Q: The target is a bacterial SPOR domain-containing protein, possibly just one domain of it: MPDAVKSRYVIQLERPGERVDMEFVRALLGGTGVELDAEYGPVPVNPGLGRFVVRGFASPEARALAERIPGIKFFADARQQPVD

The starting binder is an antibody Fv, numbered sequentially along each chain: VH: QVQLTESGPGLVAPSQSLSITCTVSGFSLSSVKLHWVRQPPGKGLEWLVVILEKGTAIYNSALKSRLSISKDNSKSQVFLKMNSLQTDDTAMYYCARQYPVMYWGQGTTLTVSS VL: DIELTQSPATLSVTPGDSVSLSCRASQSVSDDLHWYQQKSHESPRLLIKYEKTRVSGIPSRFSGSGSGTDFTLSINSVETEDFGMYFCQQEKKFPLTFGGGTKLEIK

Co-folded model of the target and the binder:
């Protein structure tokens, strides 16, 4: 059942010891339905902890699936008004 | 060296249950997604299930009532159980590691026949 | 579920011909689309990941194009070792799904 509404998020991943590039992030989130912003990131926040951020759009269902992946956290993107 | 080896009973009767095992080496199951995919003889590929890094499973909804997956990270093994077998469950069964893309085992044949 | 429709079902060609294989998705998969080759009695082999990225070791005669719902695998100057089945697969949304395949056979 497709969700009608997607919101924009900053998506933090914490993956110590991994080489985090956009291909890694796409594979990590594969199957969830998250739509990544290909022109943003991954931006290092704390490389010592393997912490990076990306941006993307997700339905509530896609977010719930993605948050089951170790080290994934979603934060609201300040520019997500109005909701798409 | 990355290896995935599927093993199972080969031949089972209809209505019985199946357990097949994927034994892996060269990587840790706790850091990857592990998929099961099947292919009936002469036909296309059907995705069955993935077990995520933390052990949560996502099943193909068409088969969810008959499938369960589990893993034992310390034994480097993933287990697929399928209940209520029918003759159209006859197929090659593959396990595949995703990290980041799929790497496939050689498969094991299951024949469901009286 | 995202349905992938491959066409044609069969391509009969002579070595040296160039061919295009089509994969159409029932809804957008962005570029989360992969192409596999499968020869008789073998497991699938990944050729192209994420719509256009050739996997290491895959000959340059293979290329991918398209986006969203319409995707093409191209093989320039088919070689005898290229005959077999070709499948597309989407990784956008669970359940992961495969196309029905295109058989590339010698004419």
């Amino acid at each position: 059942m497709p969700d009608a509404v997607k919101s924009r998020y900053v998506i933090q991943l914490e993956r110590p010891g991994e080489r985090v590039d956009m291909e890694f992030v796409r594979a990590l989130l594969g199957g969830t339905g998250v739509e990544l912003d290909a022109e943003y990131g991954p931006v290092p926040v704390n490389p010592g902890l393997g912490r990076f951020v990306v941006r993307g759009f997700a339905s509530p269902e896609a977010r719930a699936l993605a948050e089951r992946i170790p080290g994934i956290k979603f934060f609201a993107d300040a520019r997500q008004q109005p909701v798409d | 060296q990355v290896q995935l080896t599927e093993s199972g009973p080969g031949l089972v009767a209809p209505s019985q249950s199946l357990s097949i095992t994927c034994t892996v080496s060269g990587f840790s199951l706790s850091s990857v997604k592990l998929h099961w995919v099947r292919q009936p003889p002469g036909k296309g590929l059907e995705w069955l299930v993935v077990i995520l890094e933390k052990g949560t499973a996502i099943y193909n909804s068409a088969l969810k009532s008959r499938l369960s997956i589990s893993k034992d990270n310390s034994k480097s093994q993933v287990f697929l159980k399928m209940n209520s077998l029918q003759t159209d469950d006859t197929a090659m069964y593959y396990c595949a590691r995703q990290y980041p893309v799929m790497y496939w085992g050689q498969g094991t044949t299951l024949t469901v026949s009286s | 579920d995202i349905e992938l429709t491959q066409s044609p079902a069969t391509l009969s060609v002579t070595p040296g011909d160039s061919v295009s294989l089509s994969c159409r998705a029932s809804q957008s998969v962005s570029d989360d689309l992969h192409w596999y080759q499968q020869k008789s009695h073998e497991s699938p082999r990944l050729l192209i990941k994420y719509e256009k990225t050739r996997v290491s070791g895959i000959p340059s005669r293979f290329s991918g194009s398209g986006s969203g719902t319409d995707f093409t695998l191209s093989i320039n100057s088919v070689e005898t070792e290229d005959f077999g089945m070709y499948f597309c697969q989407q990784e956008k949304k669970f359940p992961l799904t495969f196309g029905g395949g295109t058989k590339l056979e010698i004419k």

How does it sit?

A: All structures and outcomes here come from computational prediction, and none has been measured. VH Lys33 and Tyr99 meet the target helix running through Glu23 to Leu28, while CDR-H2 lies against target Leu65, Arg68 and Pro70. VL Asp31 and Asp32 pair with target Arg26, and VL Lys49 with Glu23. CDR-L3 forms backbone hydrogen bonds with the target's Gly30 to Gly33 loop. Each variant is compared with the template, the best design so far.

Q: VH Ile58 in CDR-H2 rests on target Leu65. What does I58V do?

A: The modelled interaction gets stronger, and this becomes the template. The shorter valine only grazes Leu65, so the contacts leave the gain unexplained.

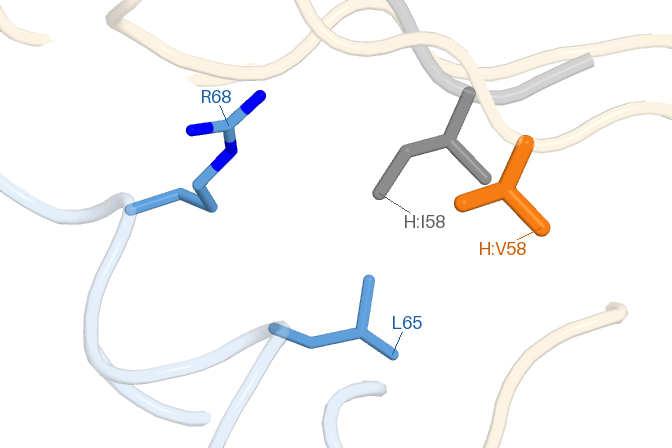
VH I58V near target Leu65 and Arg68, with the old side chain gray, the new one orange and target residues blue. Only one of the repeated predictions is pictured each time, with dashes for its possible hydrogen bonds; some don't hold up in repeat predictions, and the text doesn't count them.

Q: VH Gln98 in CDR-H3 hydrogen-bonds to the target's Gly30 backbone. What about Q98L?

A: It is predicted to be harmful and is dropped. Leucine finds no stable contact, the binder shifts, and VH Lys33 and Thr56 lose contacts with target Ile69 and Arg68. The glutamine amide probably anchors the pose with a bond leucine cannot make.

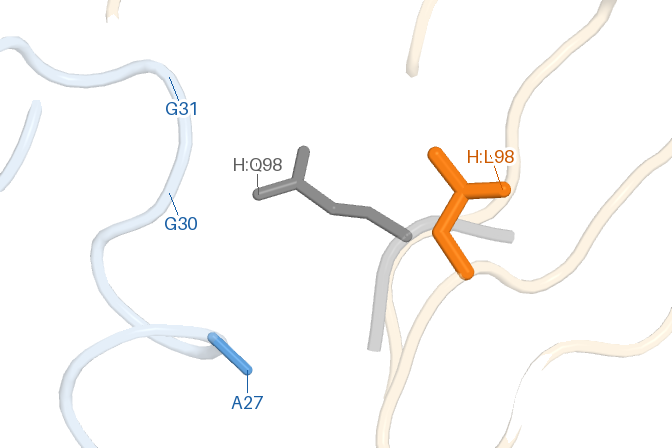
VH Q98L beside target Ala27, Gly30 and Gly31.

Q: VH Ser31 in CDR-H1 brushes target Arg15. How does S31A fare?

A: It is predicted to be harmless, with no gain, so the template stands. Alanine brushes Arg15 too, suggesting the hydroxyl contributes little.

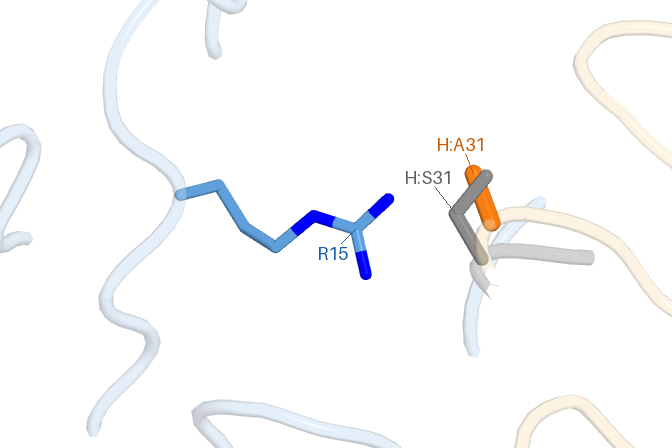
VH S31A beside target Arg15.

Q: VH Glu53 in CDR-H2 lies against target Ile69 and Pro70. What happens with E53L?

A: The change is computed to be unfavorable, and glutamate stays. Leucine touches target Leu28 and Pro70. VH Lys33 gains backbone bonds to Ala27 and Gly30 but leaves Ile69, while VH Thr56 and Gln98 lose hydrogen bonds. The acid may help organize its polar neighbors.

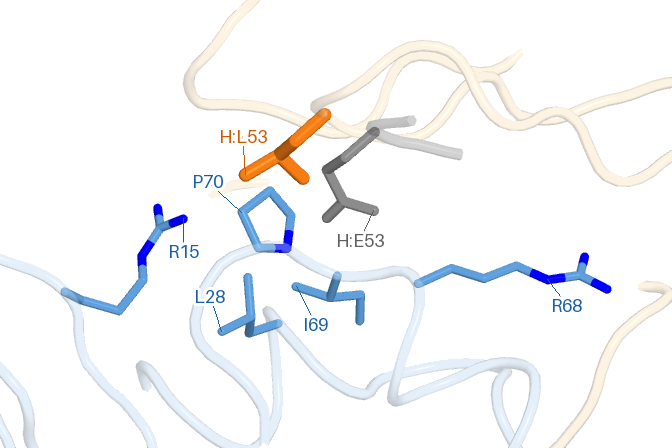
VH E53L among target Arg15, Leu28, Arg68, Ile69 and Pro70.

Q: And S30R, where VH Ser30 in CDR-H1 just skims target Pro70?

A: The modelled interaction is essentially unchanged, so serine is kept. Arginine does no more than skim Pro70, as suits a position at the rim.

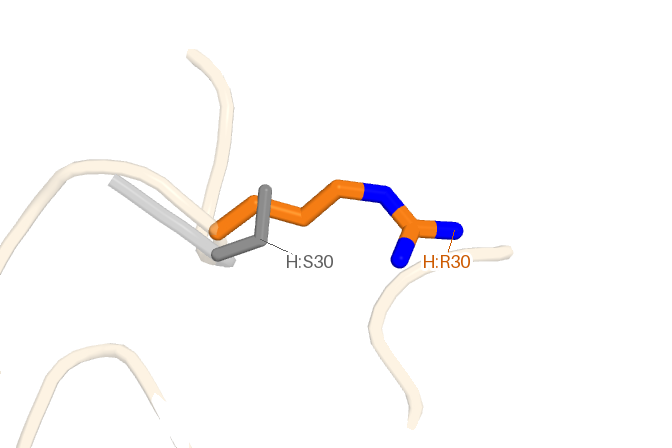
VH S30R, with no target residue near enough to draw.

Q: In the template, VL Lys92 in CDR-L3 bonds backbone to backbone with target Gly33. What does K92L bring?

A: It is predicted to be helpful and is carried forward. Leu92 lies against Gly33, and its backbone bonds to Gly31, Thr32 and Gly33. A nonpolar side chain may settle better on this exposed glycine, drawing the two backbones together.

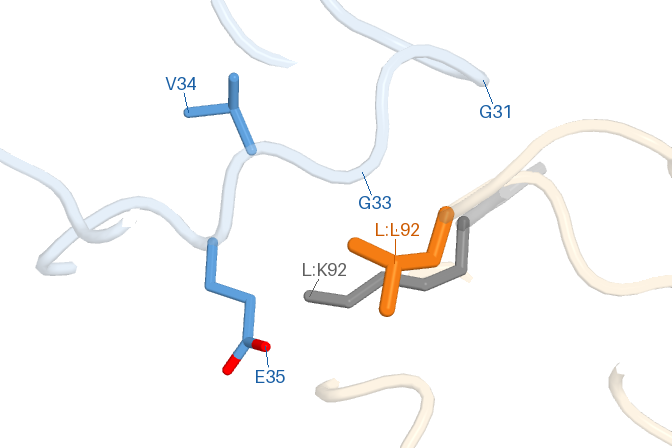
VL K92L beside target Gly31, Gly33, Val34 and Glu35.

Q: VH Lys33 in CDR-H1 bonds to the target's Leu28 backbone and touches Ile69, while VH Pro100 in CDR-H3 grazes Ala27. How does K33I/P100V do?

A: The modelled interaction gets much weaker, and neither change is kept. No reliable pose emerges. Losing lysine's hydrogen bond or proline's rigidity could each be responsible.

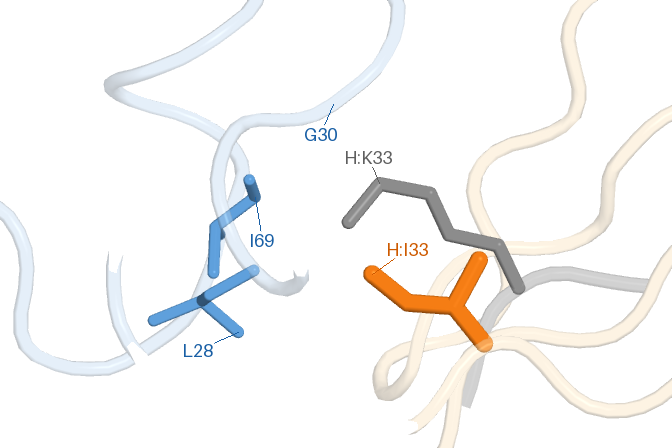
The VH K33I change, with target Leu28, Gly30 and Ile69.

Q: What about VH K33Q alone, replacing that same lysine against Leu28 and Ile69?

A: It is computed to be strongly unfavorable, so lysine stays. Glutamine keeps the Leu28 bond but misses Ile69, and VH Glu53 gains a salt bridge to target Arg15. A hydrogen bond alone seems insufficient. Lysine's reach or charge probably matters, since carbonyls at the end of a helix suit a positive group.

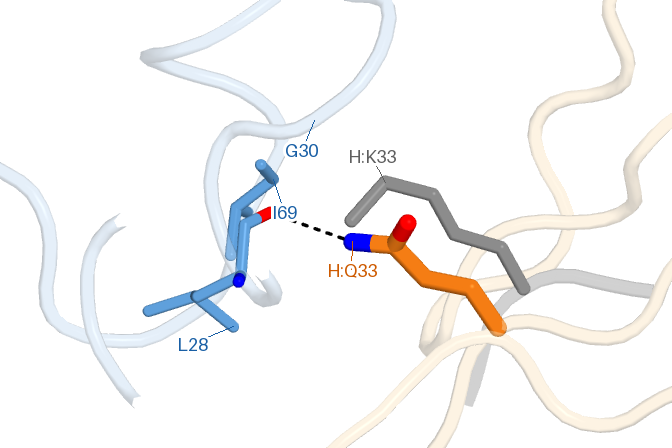
VH K33Q near target Leu28, Gly30 and Ile69.

Q: VH Val32 in CDR-H1 has no consistent contact. VL Glu91 in CDR-L3 touches target Gly30 and bonds through its backbone to Gly31. What comes of VH V32Y/VL E91S?

A: The pair is computed to be favorable and joins the template. Tyr32 hydrogen-bonds to target Glu18 and leans on Phe24, and VH Ser31 gains a backbone bond to Arg15. Ser91 keeps the Gly31 bond but leaves Gly30. Tyrosine's ring and hydroxyl plausibly suit this mixed patch, though either change could supply the gain.

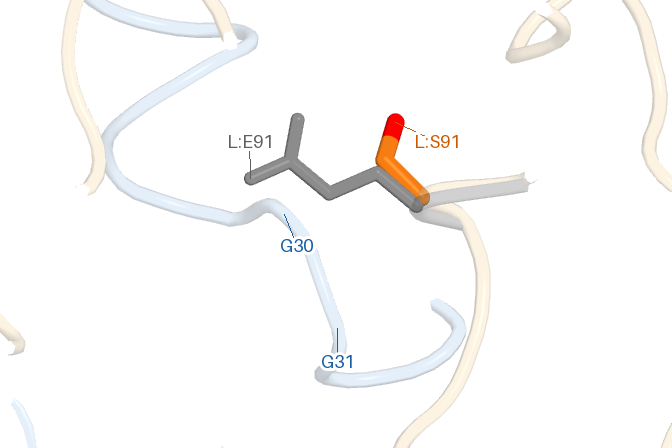
The VL E91S change, with target Gly30 and Gly31.

Q: VH Lys33 still bonds to target Leu28, and VH Glu53 lies on Ile69 and Pro70. What does K33V/E53Q do?

A: It is predicted to be very harmful and is discarded. The binder has no dependable placement. That fits the earlier losses on replacing Lys33, although E53Q may contribute.

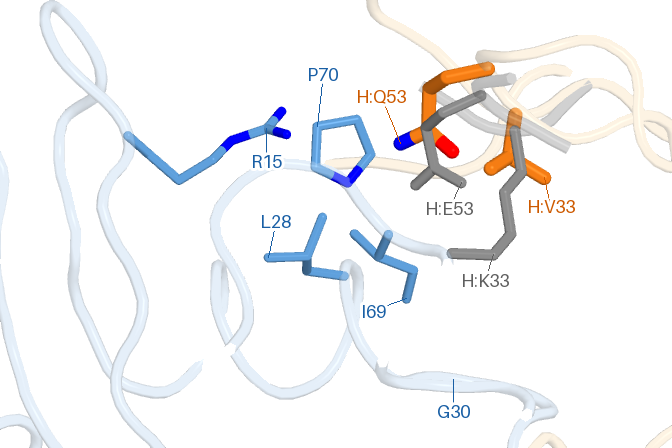
VH K33V/E53Q with target Arg15, Leu28, Gly30, Ile69 and Pro70.

Q: VH Ser31 has its backbone bond to target Arg15, and VH Lys54 in CDR-H2 touches Pro70. How about S31W/K54D?

A: The modelled interaction gets stronger, giving a new template. Trp31 keeps the bond and spreads over Arg15 and Pro70, while Asp54 contacts target Arg68 and forms a salt bridge with it. A broad ring suits arginine and proline surfaces, and an acid complements Arg68, so both may help.

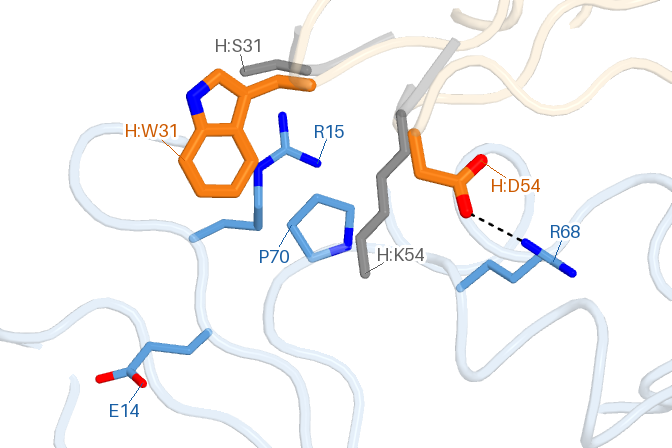
VH S31W/K54D with target Glu14, Arg15, Arg68 and Pro70.

Q: With VH Trp31 on target Arg15 and Pro70, and VH Glu53 on Ile69 and Pro70, what follows from W31S/E53Q?

A: This is computed to be unfavorable, and the template holds. Ser31 retains only the backbone bond, and Gln53 touches only Pro70. VH Lys33 gains bonds to the target's Ala27 and Gly30 backbone, and VL Leu92 reaches Glu35, but VH Gln98 loses its bond to Ala27. Reduced packing is a likely cause, with neither change singled out.

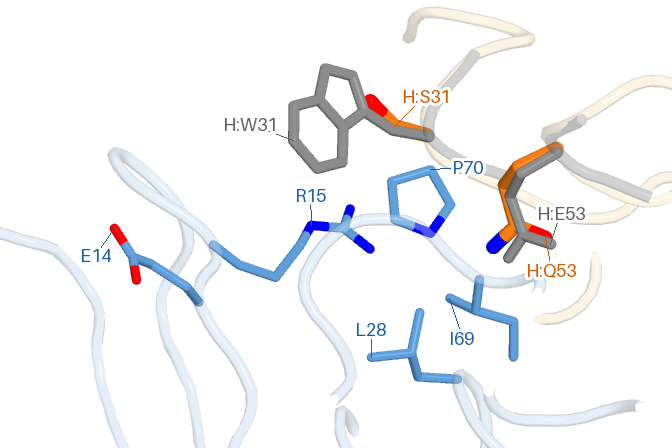
VH W31S/E53Q with target Glu14, Arg15, Leu28, Ile69 and Pro70.

Q: VH Pro100 now grazes target Glu23, and VL Asp31 in CDR-L1 pairs with Arg26. What about VH P100I/VL D31E?

A: The modelled interaction gets weaker, so both are left behind. Glu31 preserves the salt bridge, and Ile100 presses on target Glu23 and Phe24. However, VH Tyr32 loses Phe24, and VH Tyr99 loses Glu23 and Ala27. Isoleucine may crowd out these rings, though it is not tested alone.

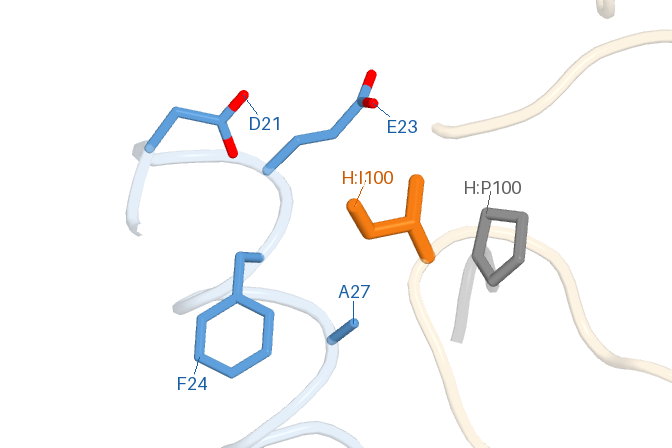
The VH P100I change, with target Asp21, Glu23, Phe24 and Ala27.

Q: VH Tyr99 in CDR-H3 covers target Glu23, Phe24 and Ala27, and VL Ser91 bonds to Gly31. How does VH Y99F/VL S91T compare?

A: The pair is predicted to be harmless but no better, and is not adopted. Both residues keep the same contacts. Apparently the ring does the work at VH 99, and the backbone at VL 91.

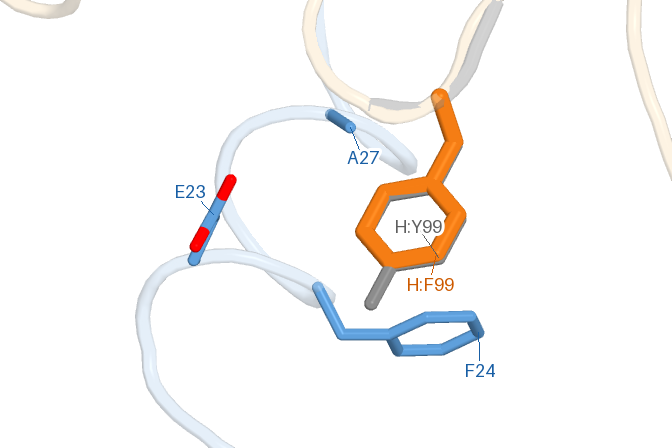
The VH Y99F change, with target Glu23, Phe24 and Ala27.

Q: What if VH Glu53, against target Ile69 and Pro70, takes the change E53Y?

A: The modelled interaction gets far weaker, and glutamate remains. Tyrosine keeps both contacts, touches target Leu28 and bonds to its backbone. VH Lys33 gains a bond to Ala27, and VL Asp32 pairs with Arg26. Yet VH Trp31 loses its Arg15 bond and Pro70 contact, and VH Gln98 its Ala27 bond. As with leucine, removing the acid seems to unsettle the neighbors, and bulk may add to that.

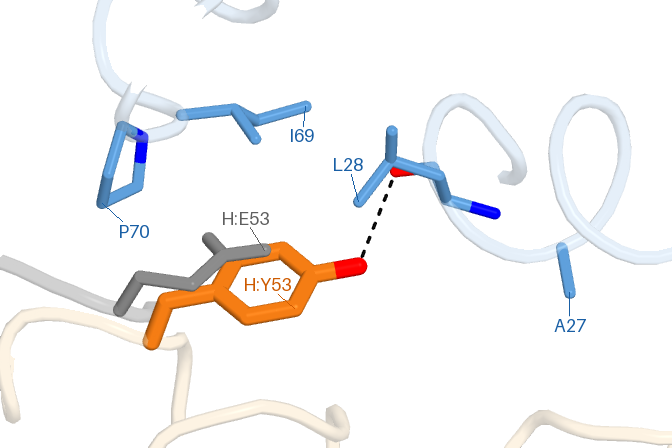
VH E53Y among target Ala27, Leu28, Ile69 and Pro70.

Q: VL Leu92 bonds to the target's backbone from Gly31 to Gly33, and VL Phe94 bonds to and rests on Gly31. What does L92H/F94Q do?

A: It is predicted to be harmful and is not kept. His92 loses the Thr32 bond, while Gln94 keeps its Gly31 contacts and VL Lys93 now touches Gly33. Polar side chains may cover these glycines less well, though the two effects cannot be separated.

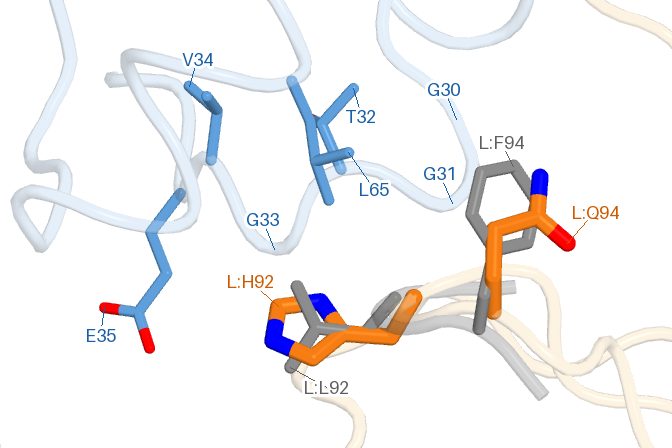
VL L92H/F94Q with target Gly30 through Glu35, and Leu65.

Q: Which design comes out best overall?

A: The one carrying VH S31W/V32Y/K54D/I58V and VL E91S/K92L. Its interface is confidently modelled, and its predicted interaction is much stronger than the starting design's.

Its sequence is: VH: QVQLTESGPGLVAPSQSLSITCTVSGFSLSWYKLHWVRQPPGKGLEWLVVILEDGTAVYNSALKSRLSISKDNSKSQVFLKMNSLQTDDTAMYYCARQYPVMYWGQGTTLTVSS VL: DIELTQSPATLSVTPGDSVSLSCRASQSVSDDLHWYQQKSHESPRLLIKYEKTRVSGIPSRFSGSGSGTDFTLSINSVETEDFGMYFCQQSLKFPLTFGGGTKLEIK

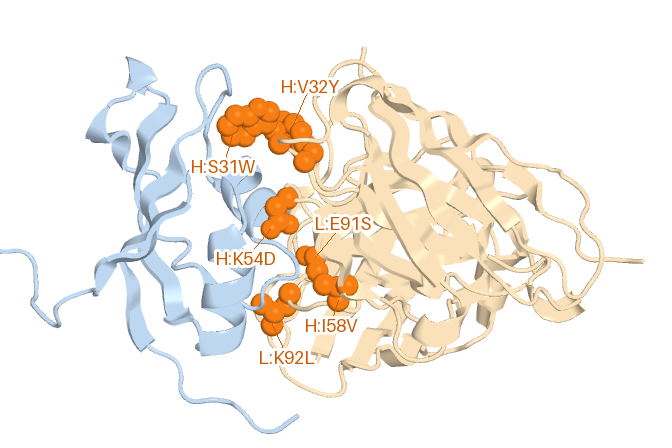
The final complex, with the target pale blue, the binder pale orange and the changed side chains as orange spheres.

Q: What does this target want from a binder?

A: The predictions favor polar anchors for the target's backbone around Ala27 to Gly30: lysine at VH 33 and glutamine at VH 98, with glutamate at VH 53 against Ile69 and Pro70. They favor aromatic rings at VH 31 over target Arg15 and Pro70, at VH 32 by Glu18 and Phe24, and at VH 99 along the helix, though the evidence comes from paired changes.

The best design also matches charges, with VH Asp54 facing target Arg68, VL Asp31 facing Arg26 and VL Lys49 facing Glu23. The target's glycine-rich loop seems to prefer backbone pairing with VL 91, 92 and 94, with nonpolar side chains at the latter two.

The predictions argue against replacing VH Lys33, Glu53 or Gln98 and, less conclusively, against replacing VH Pro100. Extra contacts are a poor trade when they dislodge those of neighboring residues.